Target: TerB family tellurite resistance protein from Hymenobacter, a sequence that may be one domain of it: MWLLNRLFSRSPVVDCLQLLHTLLAEAITLGLPPTDVQNAKEMLDDDELILCFDIIANQFDSYDIEITQAFYDLLATTGQCLNVAPSTYCFNQELIRSSTHIPKPVRQQLASLLASLQS

Binder at the start, a 94-residue minibinder: SEEKLIKRIKILLYWFILRFGQAKRMLARQFARTDDENIIKALESVGKYLEKLYKKYEELEEKFKKGEGYKEIIEGLEKLIKALTDIQSFLFYL

Co-folded model of the target and the binder:
């Protein structure tokens, strides 16, 4: 949407709500679990746009769901439109298969540490 | 209305848990990426600070269960979520 508006308009208008709907649709396609989809939809219906965005960003990282560069670009564009701090979504760069790599032993150690901090 | 305040508190309680979980994951990643003792000590301090934030969250949740001071609870939860955002920024740019 945003890119098309720039190609065909002299004064592009960014629609954060439309970006967020698109992001949620792509998130569903990539495997965001049904419970998180329902929670994100409920926040969207309640005009809690930032929380809806946060659910998507956090739960992808929580479940270690692999993403594409295109999905990350959409996520980042949506976050910028919502004026959220980059640190609240940029951690998802680690989920891009081809960008950075965290070795499996390190990921296992992280899981153990997270479990110990939860209690 | 009281209904709106209660709904807002439930949303903020959920939001805290979401952000707290992410801050812990980011902290664990930073521990896994460094052998620098000065960075490790800073990360340990962040961990202790997260524990303090969680204790404050529990106090606010207890007040909510007792039906006490909804506006104060909202203000407190918003401050806690802001603190978690600042921690995420520190950990991301570290």
């Amino acid at each position: 949407m945003w890119l098309l508006n720039r190609l065909f308009s002299r004064s592009p208008v960014v629609d954060c709500l439309q970006l967020l709907h698109t992001l949620l649709a792509e998130a569903i396609t990539l495997g965001l679990p049904p419970t998180d989809v329902q929670n994100a939809k409920e926040m969207l219906d309640d005009d809690e746009l930032i929380l809806c965005f946060d659910i998507i960003a956090n739960q992808f990282d929580s479940y270690d769901i692999e993403i594409t560069q295109a999905f990350y670009d959409l996520l980042a564009t949506t976050g910028q439109c919502l004026n959220v701090a980059p640190s609240t979504y940029c951690f998802n760069q680690e989920l891009i298969r081809s960008s950075t790599h965290i070795p499996k032993p390190v990921r296992q150690q992280l899981a153990s540490l997270l479990a110990s901090l939860q209690s | 209305s009281e209904e709106k305040l209660i709904k807002r508190i439930k949303i903020l309680l959920y939001w805290f848990i979401l952000r707290f979980g992410q801050a812990k994951r980011m902290l664990a990643r930073q521990f896994a990426r460094t052998d620098d003792e000065n960075i490790i000590k800073a990360l340990e301090s962040v961990g202790k600070y997260l524990e303090k934030l969680y204790k404050k969250y529990e106090e606010l949740e207890e007040k909510f269960k007792k039906g006490e001071g909804y506006k104060e609870i909202i203000e407190g939860l918003e401050k806690l979520i802001k603190a978690l955002t600042d921690i995420q920024s520190f950990l991301f740019y570290l």

Every structure and every outcome below is computed from modelled complexes of target and binder; none has been measured.

## Design 1: I11N + Q22T

Both mutations sit on the binder's helix 1, and together they come out ahead of the starting design in the prediction. I11 packs on the target's E48, a poor partner for a greasy side chain; N11 packs instead on M43 and L51. Q22 packs on N58, D61 and F91 and hydrogen-bonds to D61, whereas the smaller T22 hydrogen-bonds to N58 and keeps its packing on F91. A plausible reason is that a polar side chain suits the charged surroundings of position 11 better, though the pair can't be split. Both mutations join the baseline.

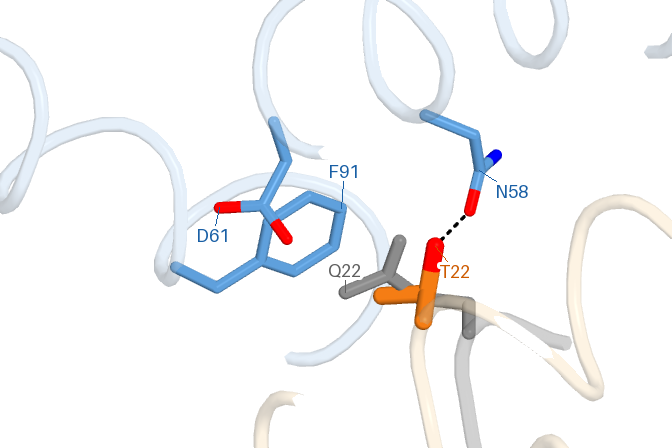
Q22T near target residues N58, D61 and F91, with the old side chain in gray, the new one in orange and the target in blue. Throughout, dashed lines are the polar contacts of just the one model drawn; the text goes by what most predictions agree on, which may be fewer bonds.

## Design 2: L18M + R19E

This pair on helix 1 is predicted to be strongly deleterious. In the baseline, L18 packs on the target's I55, N58 and Q59, while R19 forms a salt bridge with D54 and packs on T88. With M18 and E19, the model settles on no reliable placement, so there are no new contacts to read. E19 would bring a negative charge towards the acidic D54, and that probably contributes; the share due to L18M is unknown. The baseline stays as it was.

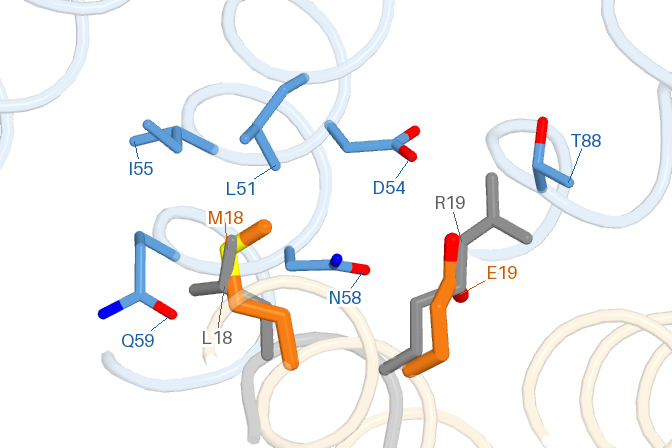
L18M and R19E near target residues L51, D54, I55, N58, Q59 and T88.

## Design 3: R25E + R29K

Here two arginines on helix 1 change, and the design falls far behind the baseline in silico. R25 makes a salt bridge with the target's D61, packs on D61 and S62, and hydrogen-bonds to the backbone of N58. E25 instead places like charge close to D61. K29 keeps the salt bridge that R29 makes with D61. Repulsion between E25 and D61 is the likeliest cause, although R29K may add to the loss. Neither mutation is kept.

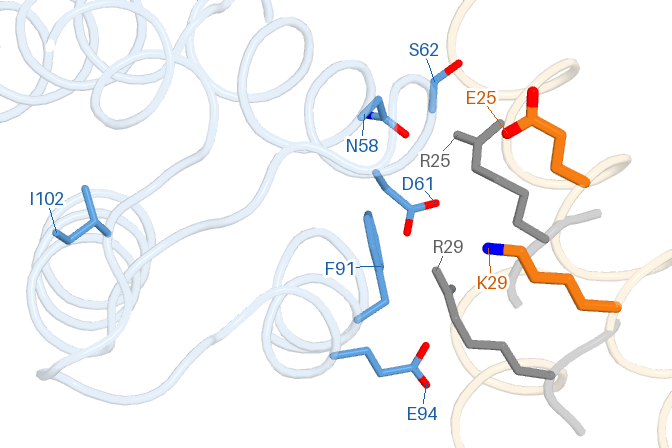
R25E and R29K near target residues N58, D61, S62, F91, E94 and I102.

## Design 4: F20W + R33L

Swapping one aromatic for another at position 20 and removing a charge at position 33 is predicted to be neutral overall. F20, on helix 1, has no steady contact with the target, and neither does W20. R33, further along the same helix, forms a salt bridge with the target's E94, which L33 cannot make. N11 gains a hydrogen bond to D46, which may offset some of that loss. The baseline is unchanged.

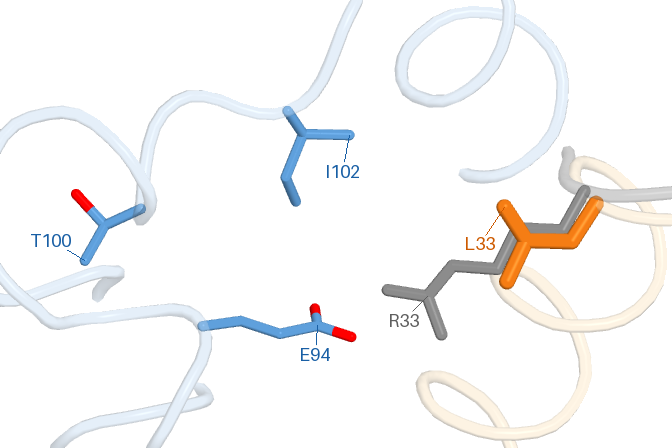
R33L near target residues E94, T100 and I102.

## Design 5: Y14K + K24F

With these two helix 1 mutations, the design is expected to lose a great deal of affinity. Y14 packs on the target's N39 and I55 and hydrogen-bonds to N39; K14 makes only slight contact with N39 and E42. K24 has no steady contact, while F24 packs on L110, L113 and L114. The new greasy contacts evidently don't rescue the design. Losing the aromatic ring at position 14 is a reasonable explanation, but K24F could also do harm. Y14 and K24 remain.

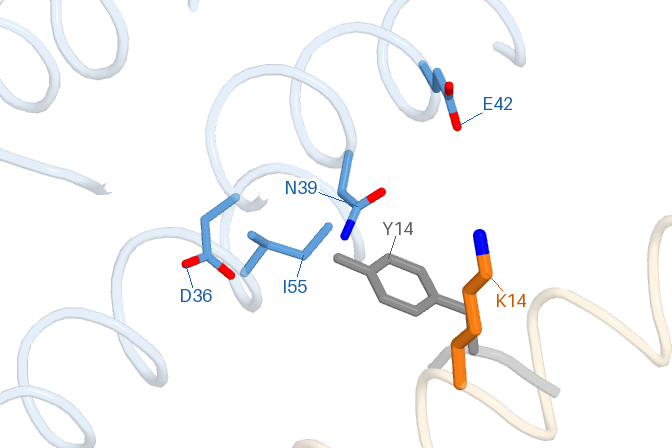
Y14K near target residues D36, N39, E42 and I55.

## Design 6: F20Y + E51L

One mutation adds a hydroxyl on helix 1, the other replaces an acid with a greasy side chain on helix 2, and the prediction hardly moves. Neither F20 nor E51 has a steady contact with the target, and neither Y20 nor L51 of the binder acquires one. With no contact gained or lost at either position, a neutral result is unsurprising. The baseline carries on without them.

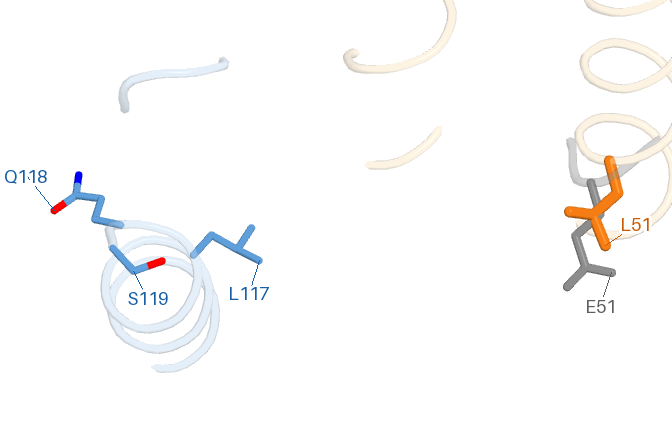
E51L near target residues L117, Q118 and S119.

## Design 7: R19N + A28I

Position 19 changes again, now alongside A28 on the same helix, and the design underperforms the baseline badly in silico. R19's salt bridge with the target's D54 and its packing on T88 disappear, as N19 only grazes D54. I28 gains packing on L110 and L114, where A28 has no steady contact. Elsewhere, M26 and Q88 lose their packing on F91 and S87. N19 is shorter and uncharged, which probably weakens the hold on D54, but A28I may share the blame. Both mutations are dropped.

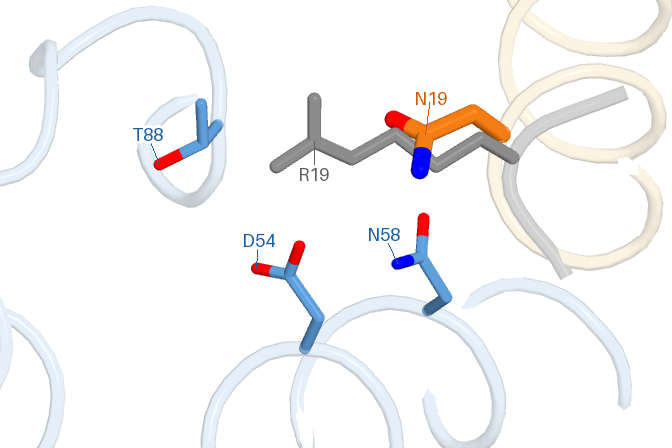
R19N near target residues D54, N58 and T88.

## Design 8: F31Y + E51K

A hydroxyl added at position 31 of helix 1, together with a reversed charge at position 51 of helix 2, leaves predicted binding about level with the baseline. F31 and E51 have no steady target contact, and the same holds for Y31 and K51. The contacts give no reason to expect a shift. The baseline stays.

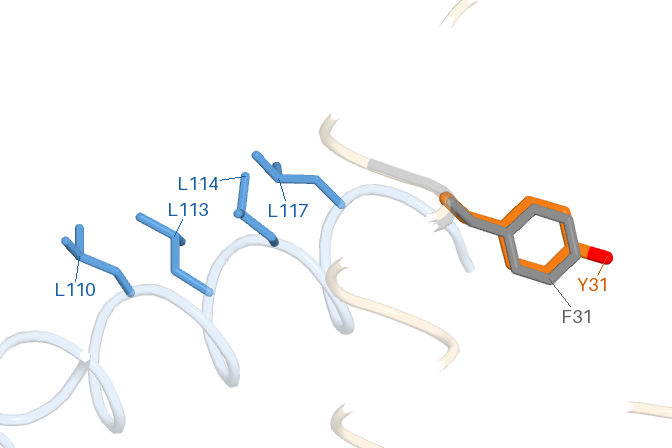
F31Y near target residues L110, L113, L114 and L117.

## Design 9: R29H + S89K

This combination touches helix 1 and helix 3, and a large predicted loss follows. R29's salt bridge with the target's D61 gives way to a hydrogen bond from H29 to E94. S89 hydrogen-bonds to S87, whereas K89 makes only glancing contact with A85 and S87. R33 also loses its salt bridge with E94. Histidine is shorter than arginine and usually uncharged, so it is probably a weaker partner for this acidic patch; the effect of S89K can't be separated. Neither goes forward.

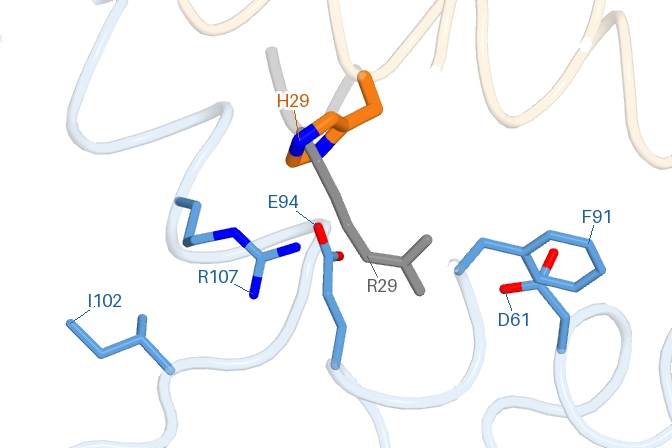
R29H near target residues D61, F91, E94, I102 and R107.

## Design 10: R19I + T22S

These helix 1 mutations leave the design plainly behind the baseline in the prediction. I19 barely meets the target's D54 and N58, and the salt bridge with D54 and packing on T88 are gone. S22 keeps T22's hydrogen bond to N58 but loses the packing on F91. Isoleucine has no charge to offer D54, and serine lacks threonine's methyl group, so either change could plausibly cost affinity. R19 and T22 are retained.

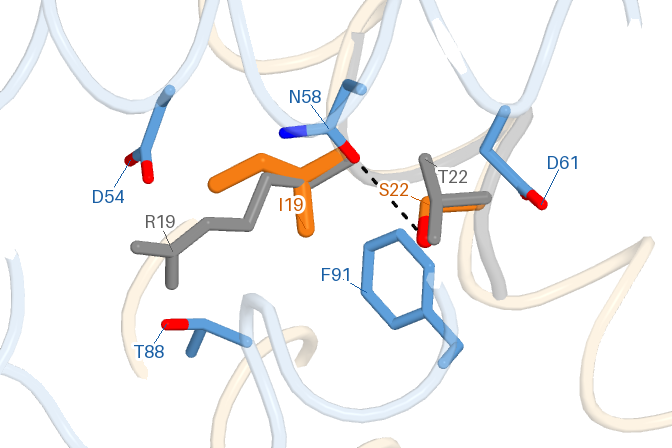
T22S and R19I near target residues D54, N58, D61, T88 and F91.

## Design 11: E3K + W15R

Near the start of helix 1, E3 becomes lysine, and further along W15 becomes arginine; the design outperforms the baseline in silico. W15 packs on the target's I50, L51 and D54 and hydrogen-bonds to D54. R15 keeps packing on L51 and forms a salt bridge with D54. Position 3 has no steady contact before or after. The added positive charge beside D54 may help, even though R8 loses its salt bridge with E48. E3K and W15R are both carried forward.

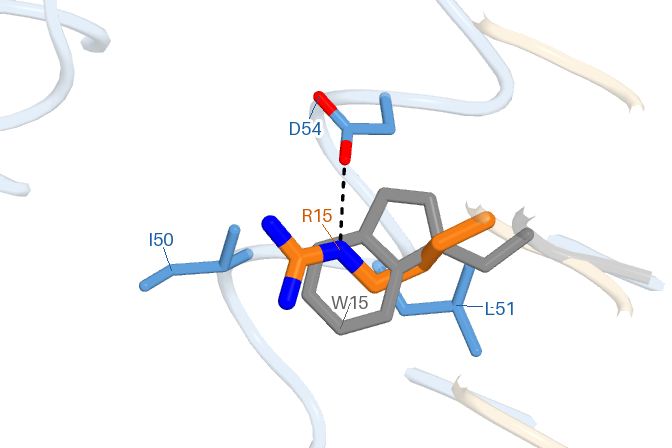
W15R near target residues I50, L51 and D54.

## Design 12: R19Y + R33Q

Two helix 1 arginines are replaced, yet the result is predicted to be neutral. Y19 trades the salt bridge with the target's D54 for a hydrogen bond, while packing on D54 and T88. Q33 loses R33's salt bridge with E94. Tyrosine's size and polar hydroxyl may let it stand in for arginine at position 19. K7 also gains a salt bridge with E48, which could mask a small cost. The baseline keeps both arginines.

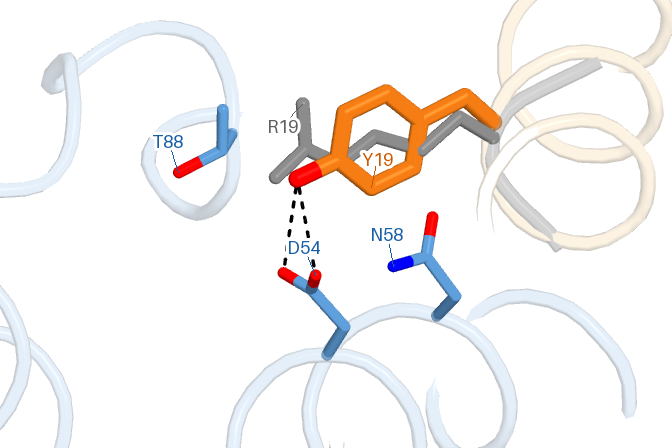
R19Y near target residues D54, N58 and T88.

## Design 13: R15Q + Q88F

Position 15 changes once more, paired with a new aromatic on helix 3, and the design comes out ahead in the prediction. Q15 still packs on the target's L51 but replaces R15's salt bridge to D54 with a hydrogen bond. Q88 only brushes S87, T88 and F91, whereas F88 packs on all three. The larger, greasier side chain at position 88 is a likely source of the gain, though no design tests it alone. Both mutations enter the baseline.

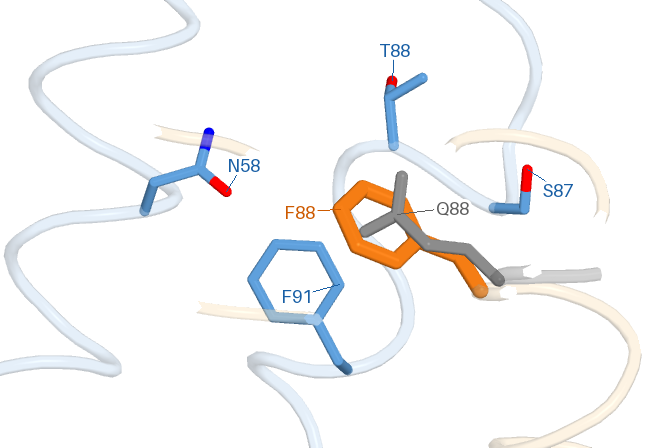
Q88F near target residues N58, S87, T88 and F91.

## Design 14: K7E + L18I

A charge reversal early in helix 1 is joined by a subtle change of shape at position 18, and the pair is predicted to be deleterious. K7 packs on the target's D46 and forms a salt bridge with it; E7 has no steady contact. I18 keeps L18's packing on D54, I55 and N58 but loses Q59. The lost charge pairing at D46 is a probable factor, with L18I perhaps adding to it. The baseline holds.

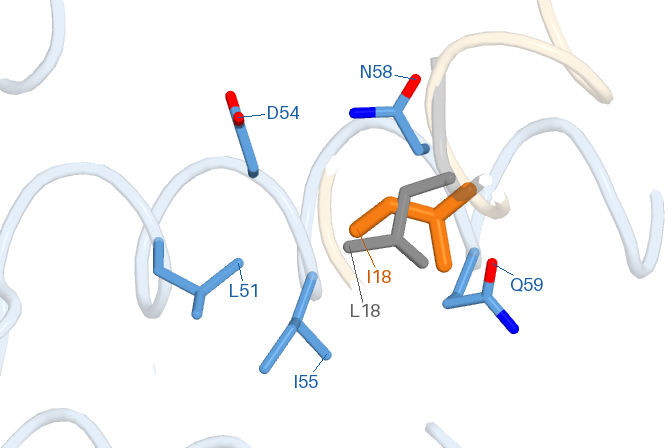
L18I near target residues L51, D54, I55, N58 and Q59.

## Design 15: N11L + L18R

One mutation puts a greasy side chain at position 11, the other a charged one at position 18, and affinity is expected to fall sharply. N11 hydrogen-bonds to the target's E48 and packs on L51; L18 packs on D54, I55, N58 and Q59. The model finds no dependable placement for the changed design, so its contacts remain unknown. Losing leucine's greasy surface at position 18 may matter, but the pair can't be untangled. N11 and L18 stay.

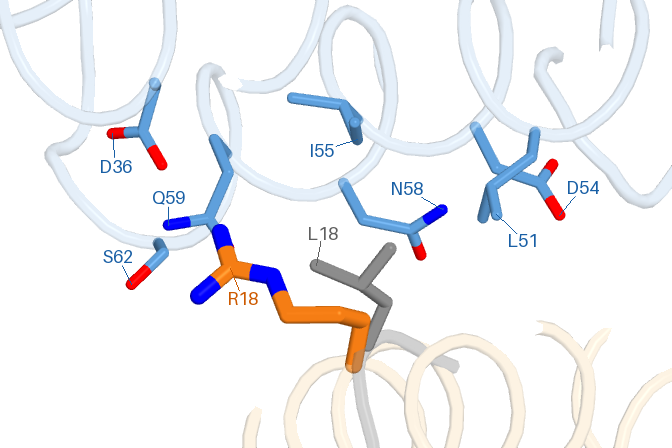
L18R, laid onto the earlier design's pose, near target residues D36, L51, D54, I55, N58, Q59 and S62.

## Design 16: R19S + R29K

Both mutations shrink or shorten an arginine on helix 1, and the design lands far behind the baseline in the prediction. S19 barely reaches the target's N58, giving up the salt bridge with D54 and the packing on T88. K29 keeps the salt bridge with D61 but not the one R29 makes with E94. Serine's small, uncharged side chain is a likely weakness, while the contribution of R29K is unresolved. The baseline is not altered.

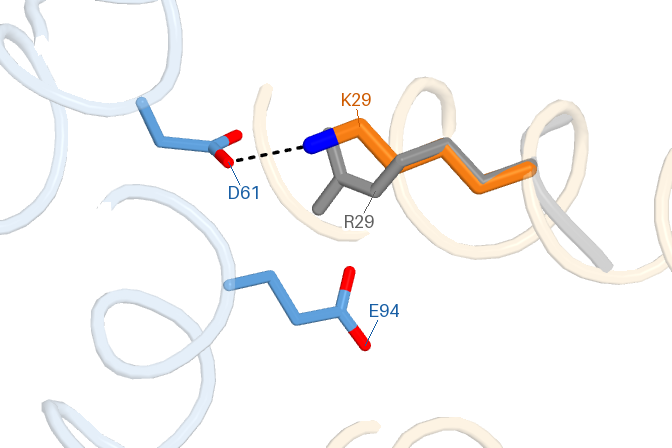
R29K, with the old binder laid onto the new pose, near target residues D61 and E94.

## The final design

The best design overall is the baseline set by design 13. It carries E3K, I11N, W15Q, Q22T and Q88F, and is predicted to bind far better than the starting design.

Final binder: SEKKLIKRIKNLLYQFILRFGTAKRMLARQFARTDDENIIKALESVGKYLEKLYKKYEELEEKFKKGEGYKEIIEGLEKLIKALTDIFSFLFYL

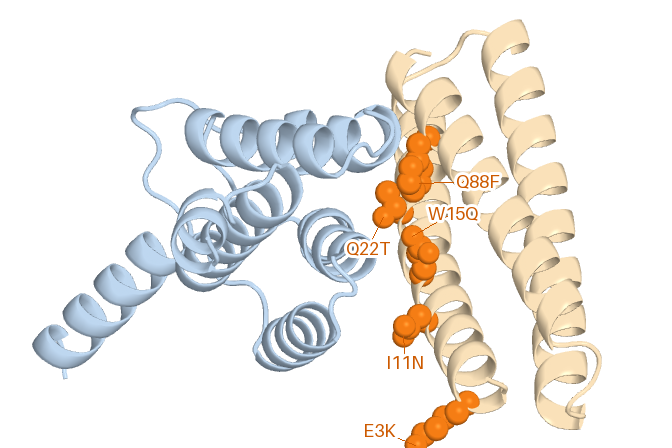
The whole final complex, with the target in pale blue, the binder in pale orange and the side chains that differ from the start as orange spheres.

## What this target wants from a binder

The predictions favor a helix 1 that meets the target's acidic residues with positive charge: K7 at D46, R19 at D54, R25 at D61, and R29 at D61 and E94. Acids at positions 7, 19 and 25 all appear in losing designs, so negative charge there is best avoided, though each was tested with a partner. At position 19, tyrosine looks tolerable, while asparagine, isoleucine and serine accompany losses. R33 seems less critical, since two designs without its salt bridge hold level.

Between those charges, the predictions favor leucine at position 18 and an aromatic at 14, packing around I55. Small or medium polar side chains appear to suit positions 11, 15 and 22, near E48, D54 and N58. On helix 3, F88 and F92 offer greasy surface to F91 and its neighbors. Positions 20, 31 and 51 touch nothing steadily, and changes there alter little. Because every design combines two mutations, these lessons are strongest where several designs agree, as at position 19, and more tentative elsewhere.